# Nanobody swaps against an ArsR-family regulator

The target is an ArsR-family transcriptional regulator from Halobacteria, containing a helix-turn-helix domain.

Target sequence: MMSLIGDTKLNILLRLREEPTHGYELAQELNISSGYVYQHLDELQEEGMIAVEESESEGRQRTFYRLTENGEMLLEALGE

Starting nanobody, numbered sequentially along the chain: EVQLLESGGGEVQPGGSLRLSCAASGFTFSDYDMSWYRQAPGKQREWVSEIKTDGTTMYAESVKGRFTISRDNAKNTLYLQMSSLRAEDTAVYYCAKIAPSPKYDFGPHWGQGTLVTVKP

Co-folded model of the target and the binder:
Amino acid sequence: MMSLIGDTKLNILLRLREEPTHGYELAQELNISSGYVYQHLDELQEEGMIAVEESESEGRQRTFYRLTENGEMLLEALGE
Amino acid sequence: EVQLLESGGGEVQPGGSLRLSCAASGFTFSDYDMSWYRQAPGKQREWVSEIKTDGTTMYAESVKGRFTISRDNAKNTLYLQMSSLRAEDTAVYYCAKIAPSPKYDFGPHWGQGTLVTVKP
């Protein structure tokens, strides 16, 4: 598959279209380093393709990511 | 309170070497994967290297073979040995604590950074 946005970013967006999840889970499912995943998540968030949701659980802030409307439109534009 | 303090940055000639350190406190260091990132002026932060709790290491292609990540759990310290440095390695280098599981995923916790400048 030719990826105009890079294979890692494409795979992240495809996975988040299924359901929102945490960065650690993305790294495990994609079989890449967590730090590398977070680099791409930061970039995708800055581009407006994903959103971060923070919630407090057990007195701790938790972060998970979801696809935005723009992210879904990007996937459709790429033929996904 | 989680604290990550990077040190060891400085000016170096191309081809030179530096060793970065990151002193960690406020958490059980041995329970967490640790990473180095860097941010060059005017660029987005980029992942450099990671070391897992089991000692497994991973590297960005741009640094593979030149940089070595290591950790000393007895000293709560993360290291990055950099060699064969190039101008494109000029950046502020950040230490990051990576969450150990989805249950505790807070994203990376960052240090304040240490500047590495590679000058001709």

The structures and binding effects described here may be plausible, but they are computed, not measured.

## 1. P100→L and S101→F

Swapping P100→L and S101→F in the binder's CDR3 loop is predicted to be damaging. In the starting design, the P100 backbone hydrogen-bonds to target Y24, and S101 grazes the same tyrosine. The mutant cannot be placed reliably on the target, perhaps because the loop loses proline's rigidity while taking on bulk. The starting sequence remains the working design.

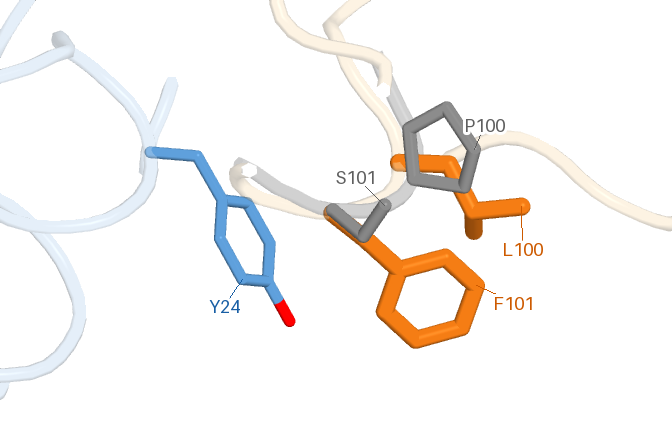
Binder swaps P100→L and S101→F near target Y24, with old side chains in gray, new ones in orange and target residues in blue. Throughout, dashed lines are the polar contacts of just the one model drawn; the text counts only contacts that most of the models share.

## 2. M58→N and D105→W

With M58→N in CDR2 and D105→W in CDR3, the mutant is expected to be a much weaker binder and is set aside. M58 normally rests against target S33. D105 lies against target H22, hydrogen-bonds to Y38 and the backbone of G23 and Y24, and pairs backbone to backbone with T63. No dependable complex emerges for the mutant. Aspartate suits the exposed backbone amides at the start of a helix, a role tryptophan probably cannot fill, although M58→N may also contribute.

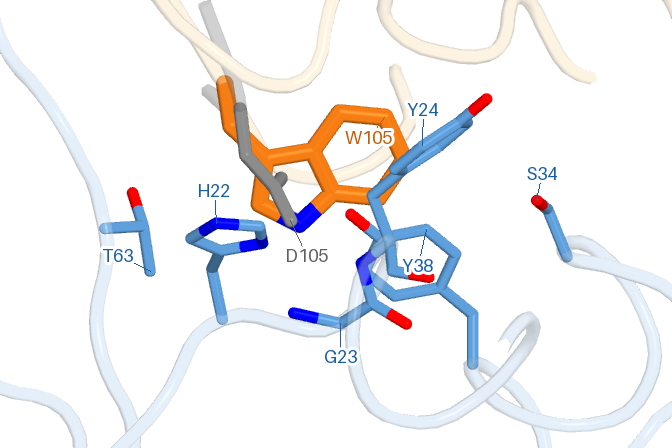
Binder swap D105→W among target H22, G23, Y24, S34, Y38 and T63.

## 3. S101→F and P102→V

The CDR3 pair S101→F and P102→V is predicted to be damaging, so the working design stands. Beforehand, P102 sits against target H22 and Y24; afterward, the binding geometry is uncertain. This mutant shares S101→F with the first, but both also remove a proline, so the phenylalanine cannot be singled out.

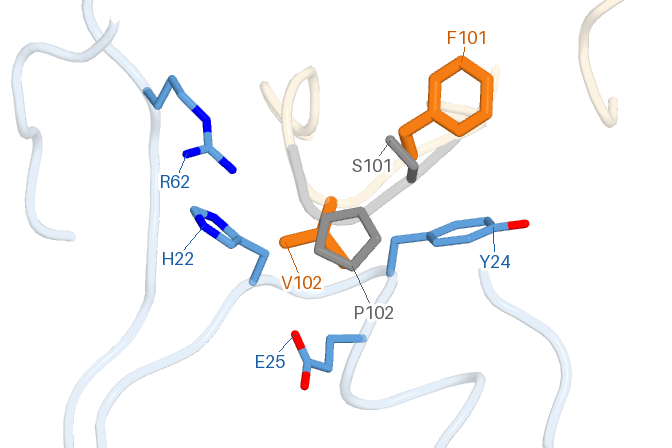
Binder swaps S101→F and P102→V beside target H22, Y24, E25 and R62.

## 4. D33→Y and P102→S

Combining D33→Y in CDR1 with P102→S in CDR3 is predicted to be advantageous. Binder D33 has no lasting contact, whereas the tyrosine just reaches target Y24 and S34. S102 trades proline's contact with target H22 for one with E25, stays against Y24, and hydrogen-bonds through its backbone to R62. The backbone of binder F106 also gains a hydrogen bond to target T63.

Serine may let the loop settle closer to the target's strand, though neither swap is tested alone. Both enter the working design.

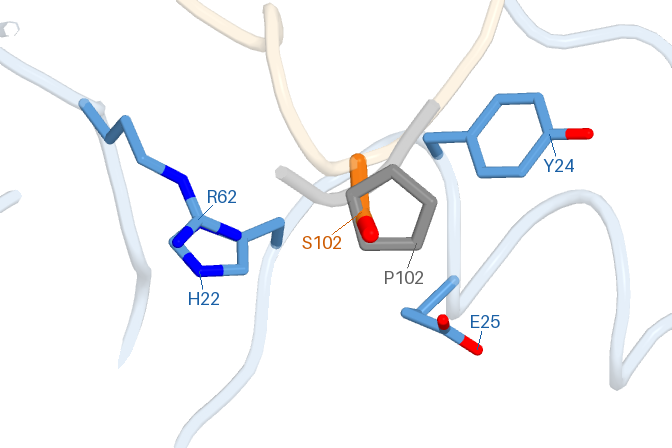
Binder swap P102→S with target H22, Y24, E25 and R62.

## 5. A99→D and Y104→E

A much weaker binder is expected from A99→D and Y104→E in CDR3, and neither is kept. In the working design, A99 lightly brushes target Y24 and S34, while Y104 leans on target R60. The mutant has no trustworthy placement. A charge at 99 may be costly to shield from water, and glutamate at 104, despite complementing arginine's charge, lacks the flat ring that lies against it.

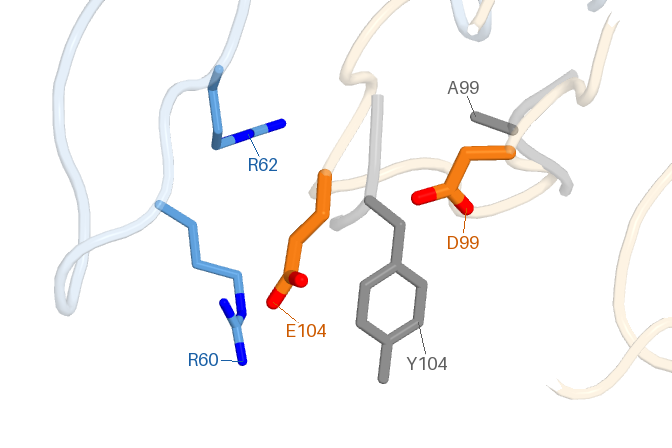
Binder swaps A99→D and Y104→E, shown with target R60 and R62.

## 6. M58→F and S102→F

Introducing M58→F in CDR2 and S102→F in CDR3 is predicted to be severely damaging. F58 meets target S33 as methionine does. F102 rests on target H22 and Y24 but gives up serine's contact with E25 and backbone hydrogen bond to R62. Elsewhere, binder F106 loses its bond to target T63, and framework W47 parts from target S33. The bonds gained in mutant 4 thus disappear, suggesting that added bulk displaces the loop. Both swaps are dropped.

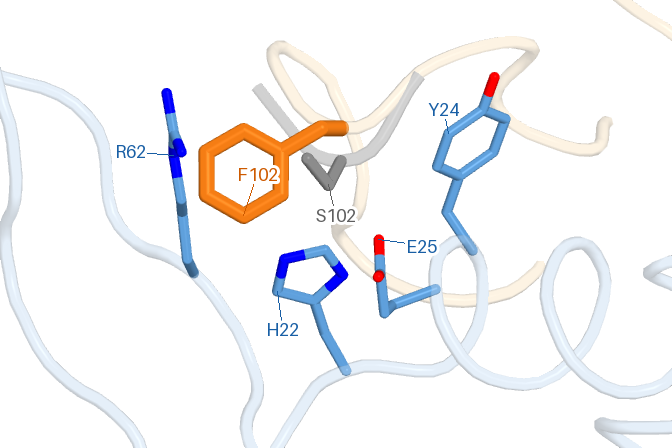
Binder swap S102→F next to target H22, Y24, E25 and R62.

## 7. P100→I and S101→V

The mutant carrying P100→I and S101→V in CDR3 is expected to be a far weaker binder and is discarded. Both original residues only skim target Y24 in the working design, so lost contacts hardly explain why no convincing complex forms. Isoleucine and valine branch close to the backbone and may favor a different loop shape.

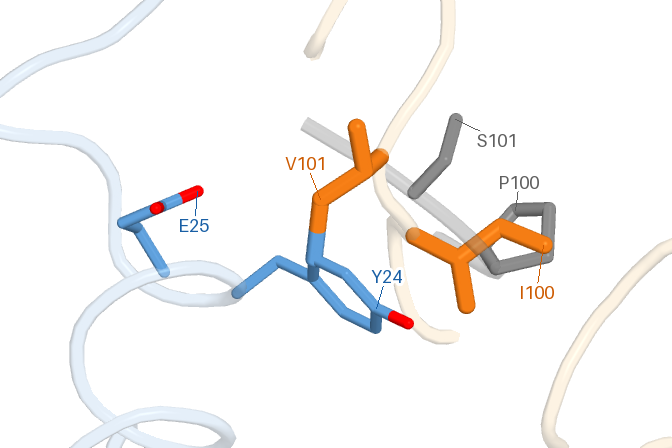
Binder swaps P100→I and S101→V near target Y24 and E25.

## 8. D105→G and F106→Y

Together, the CDR3 swaps D105→G and F106→Y are predicted to be damaging. Glycine preserves backbone bonding to target T63, but aspartate's contact with target H22 and its hydrogen bonds to G23, Y24 and Y38 vanish. Where F106 lies along target R60, Q61 and R62 and bonds to T63, tyrosine makes only glancing contacts. Losing the carboxylate is a plausible cause, though both positions suffer. The working design is unchanged.

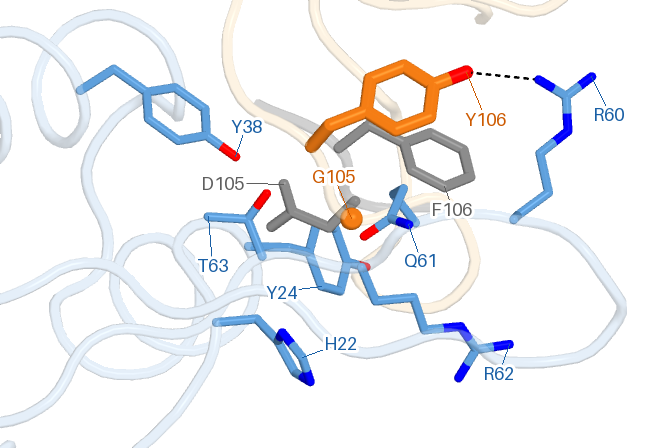
Binder swaps D105→G and F106→Y with target H22, Y24, Y38 and R60 through T63.

## 9. M58→L and P100→L

Pairing M58→L in CDR2 with P100→L in CDR3 is expected to give a weaker binder, and neither swap is retained. The leucines reproduce the old contacts, L58 against target S33 and L100 just reaching target Y24. Binder S102 slips off Y24, while binder K103 gains a salt bridge to target E58. These mixed changes offer no clear explanation, although proline at 100 may again matter for loop shape.

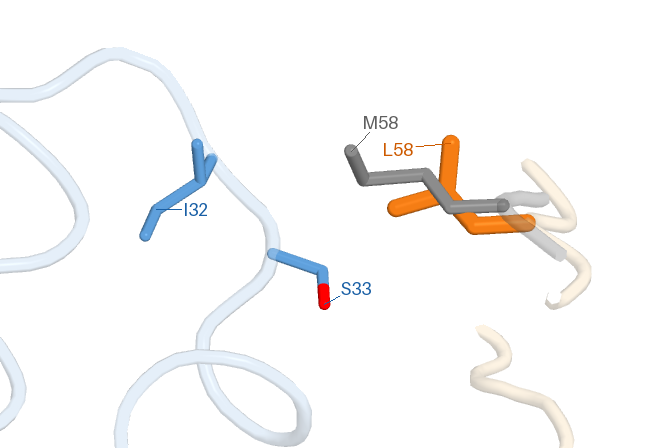
Binder swap M58→L beside target I32 and S33.

## 10. K103→R and G107→R

The swaps K103→R and G107→R in CDR3 are predicted to be highly damaging and are left behind. K103 sits at the fringe of target R60 and R62, and G107 at the fringe of target Y38 and T63. The mutant's position on the target is unresolved. Extra positive charge near the target's arginines may be unfavorable, or there may be little room for a side chain at 107.

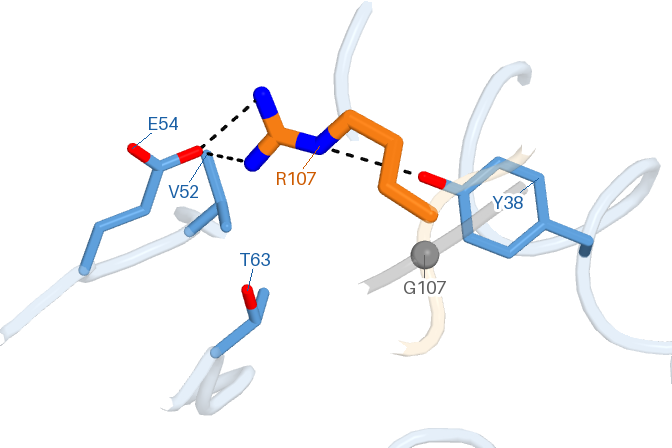
Binder swap G107→R with target Y38, V52, E54 and T63.

## 11. I98→L and K103→E

With I98→L and K103→E in CDR3, the nanobody is expected to be a stronger binder. Leucine keeps isoleucine's contact with target Y38 and also reaches S34. Glutamate forms a salt bridge with target R60, replacing a lysine that hovers near like charges. Binder D105 additionally settles against target Y24. Closer fit and complementary charge could each help, and both swaps join the working design.

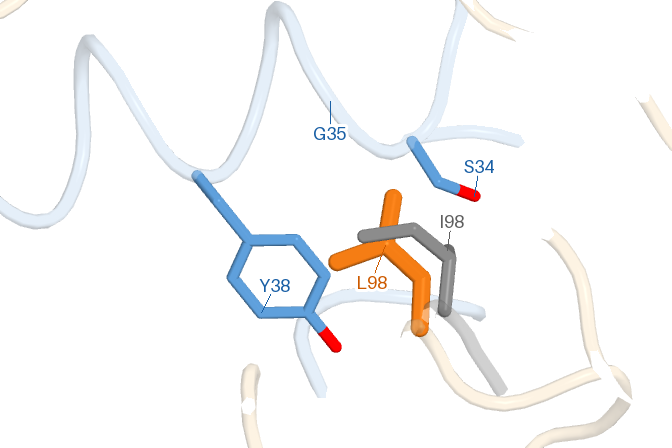
Binder swap I98→L near target S34, G35 and Y38.

## 12. M58→W

On its own, M58→W in CDR2 is predicted to be tolerated, with essentially no change. Methionine touches target S33, and the larger tryptophan spreads across N31, I32 and S33. Covering more of this partly polar stretch apparently adds little, so the working design keeps methionine. The result also suggests that size at 58 is not enough to explain mutant 6.

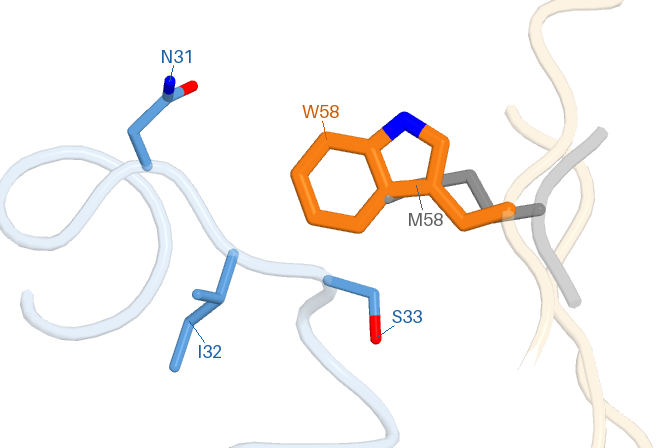
Binder swap M58→W alongside target N31, I32 and S33.

## 13. G107→T and P108→M

Making G107→T and P108→M at the end of CDR3 is predicted to be very damaging, and the mutant is not adopted. P108 ordinarily lies against target Y38, with G107 lightly touching Y38 and T63. The new contacts cannot be read with confidence. Glycine permits unusual backbone angles and proline restricts them, so the original pair may define a bend that the replacements cannot hold.

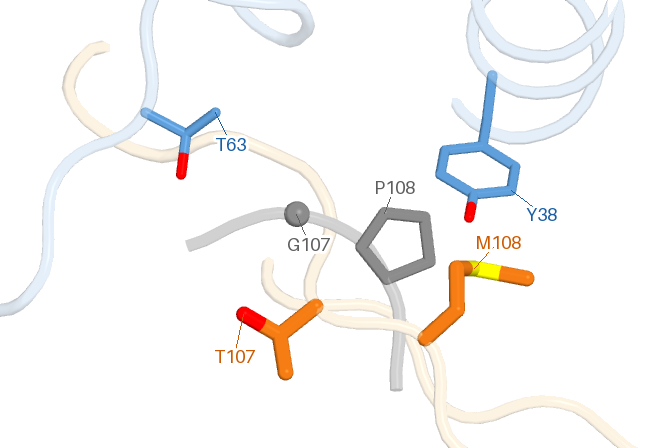
Binder swaps G107→T and P108→M near target Y38 and T63.

## 14. F106→T

The single CDR3 swap F106→T is predicted to be advantageous and is carried into the working design. Threonine retains the backbone hydrogen bond to target T63 but gives up phenylalanine's packing along R60, Q61 and R62. The contacts therefore do not explain the gain, though they show that the ring is dispensable. Threonine's preference for extended backbones may help this segment lie beside the target's strand.

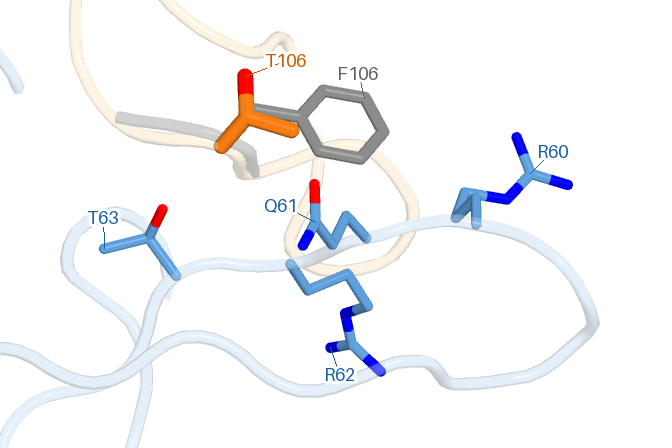
Binder swap F106→T beside target R60, Q61, R62 and T63.

## 15. E103→K and D105→L

A weaker binder is expected when E103→K accompanies D105→L in CDR3. Lysine forfeits the salt bridge to target R60. Leucine keeps the backbone pairing with target T63, bonds through its backbone to H22, and nestles against H22, R62 and F64, but loses aspartate's hydrogen bonds to G23, Y24 and Y38.

Binder G107 gains a backbone bond to target T63, while binder P100, S102 and T106 lose theirs to the target. The new packing seems insufficient to replace the polar contacts, and neither swap is kept.

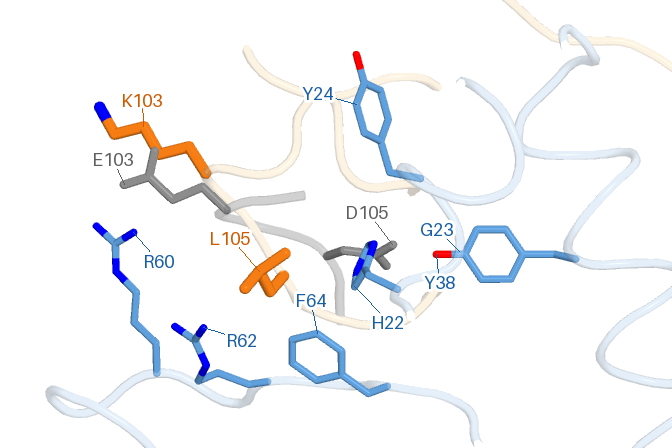
Binder swaps E103→K and D105→L among target H22, G23, Y24, Y38, R60, R62 and F64.

## 16. L98→D and S102→T

The CDR3 combination L98→D and S102→T is predicted to be strongly damaging and is not carried forward. In the working design, L98 rests against target S34 and Y38, while S102 touches target H22 and bonds through its backbone to R62. The mutant finds no well-defined binding arrangement. Burying a charge in leucine's place is probably costly, and threonine's extra methyl group may also disturb the loop.

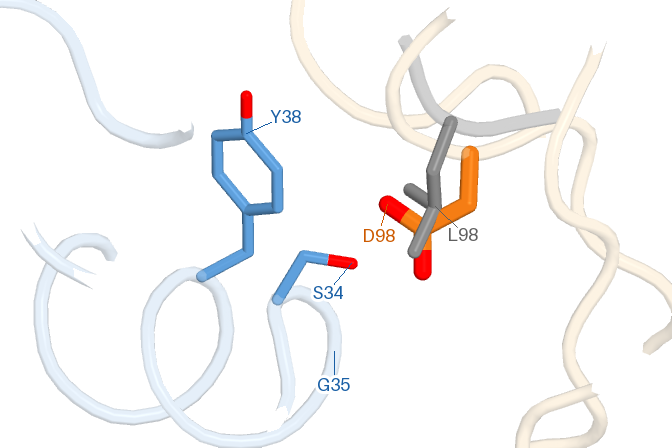
Binder swap L98→D near target S34, G35 and Y38.

## The resulting design and what the target favors

The best design overall is mutant 14, carrying D33→Y, I98→L, P102→S, K103→E and F106→T. It is expected to be a much stronger binder than the starting nanobody, though its modelled interface is only moderately certain.

Final sequence: EVQLLESGGGEVQPGGSLRLSCAASGFTFSDYYMSWYRQAPGKQREWVSEIKTDGTTMYAESVKGRFTISRDNAKNTLYLQMSSLRAEDTAVYYCAKLAPSSEYDTGPHWGQGTLVTVKP

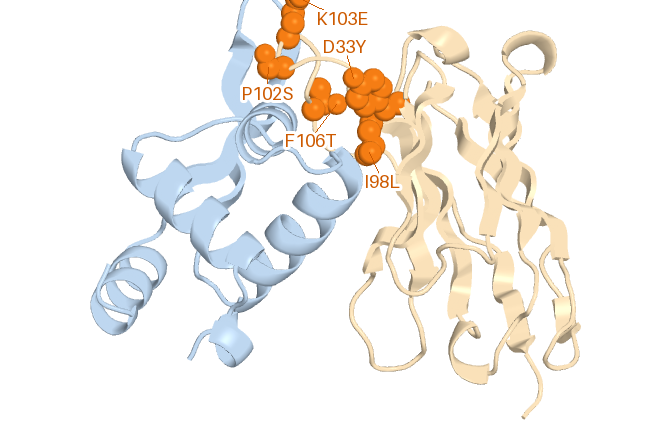
The whole final complex, with the target in pale blue, the binder in pale orange and side chains that differ from the start as orange spheres.

The predictions favor a CDR3 that links the target's H22–Y24 region to its R60–T63 strand. At the center is binder D105, whose small acidic side chain suits the start of the target helix. Around it, they favor nonpolar leucine at 98 against target Y38, serine at 102, glutamate at 103 and tyrosine at 104 facing target R60, and threonine at 106. In CDR1, Y33 rests on target Y24. Among the gains, only threonine at 106 is isolated by a single swap.

Binder Y37, W47 and E50 hold the target's S33–Q39 stretch through aromatic packing and hydrogen bonds, and binder Q44 meets target E43 and E46, but alternatives at these positions are untested. Binder position 58 accepts methionine or tryptophan about equally.

With the caution that the evidence comes from paired swaps, the predictions argue against replacing binder D105 or the likely loop-shaping residues P100, G107 and P108. They also disfavor acidic side chains at 98, 99 or 104, added bulk at 101 or 102, and positive charge near the target's arginines.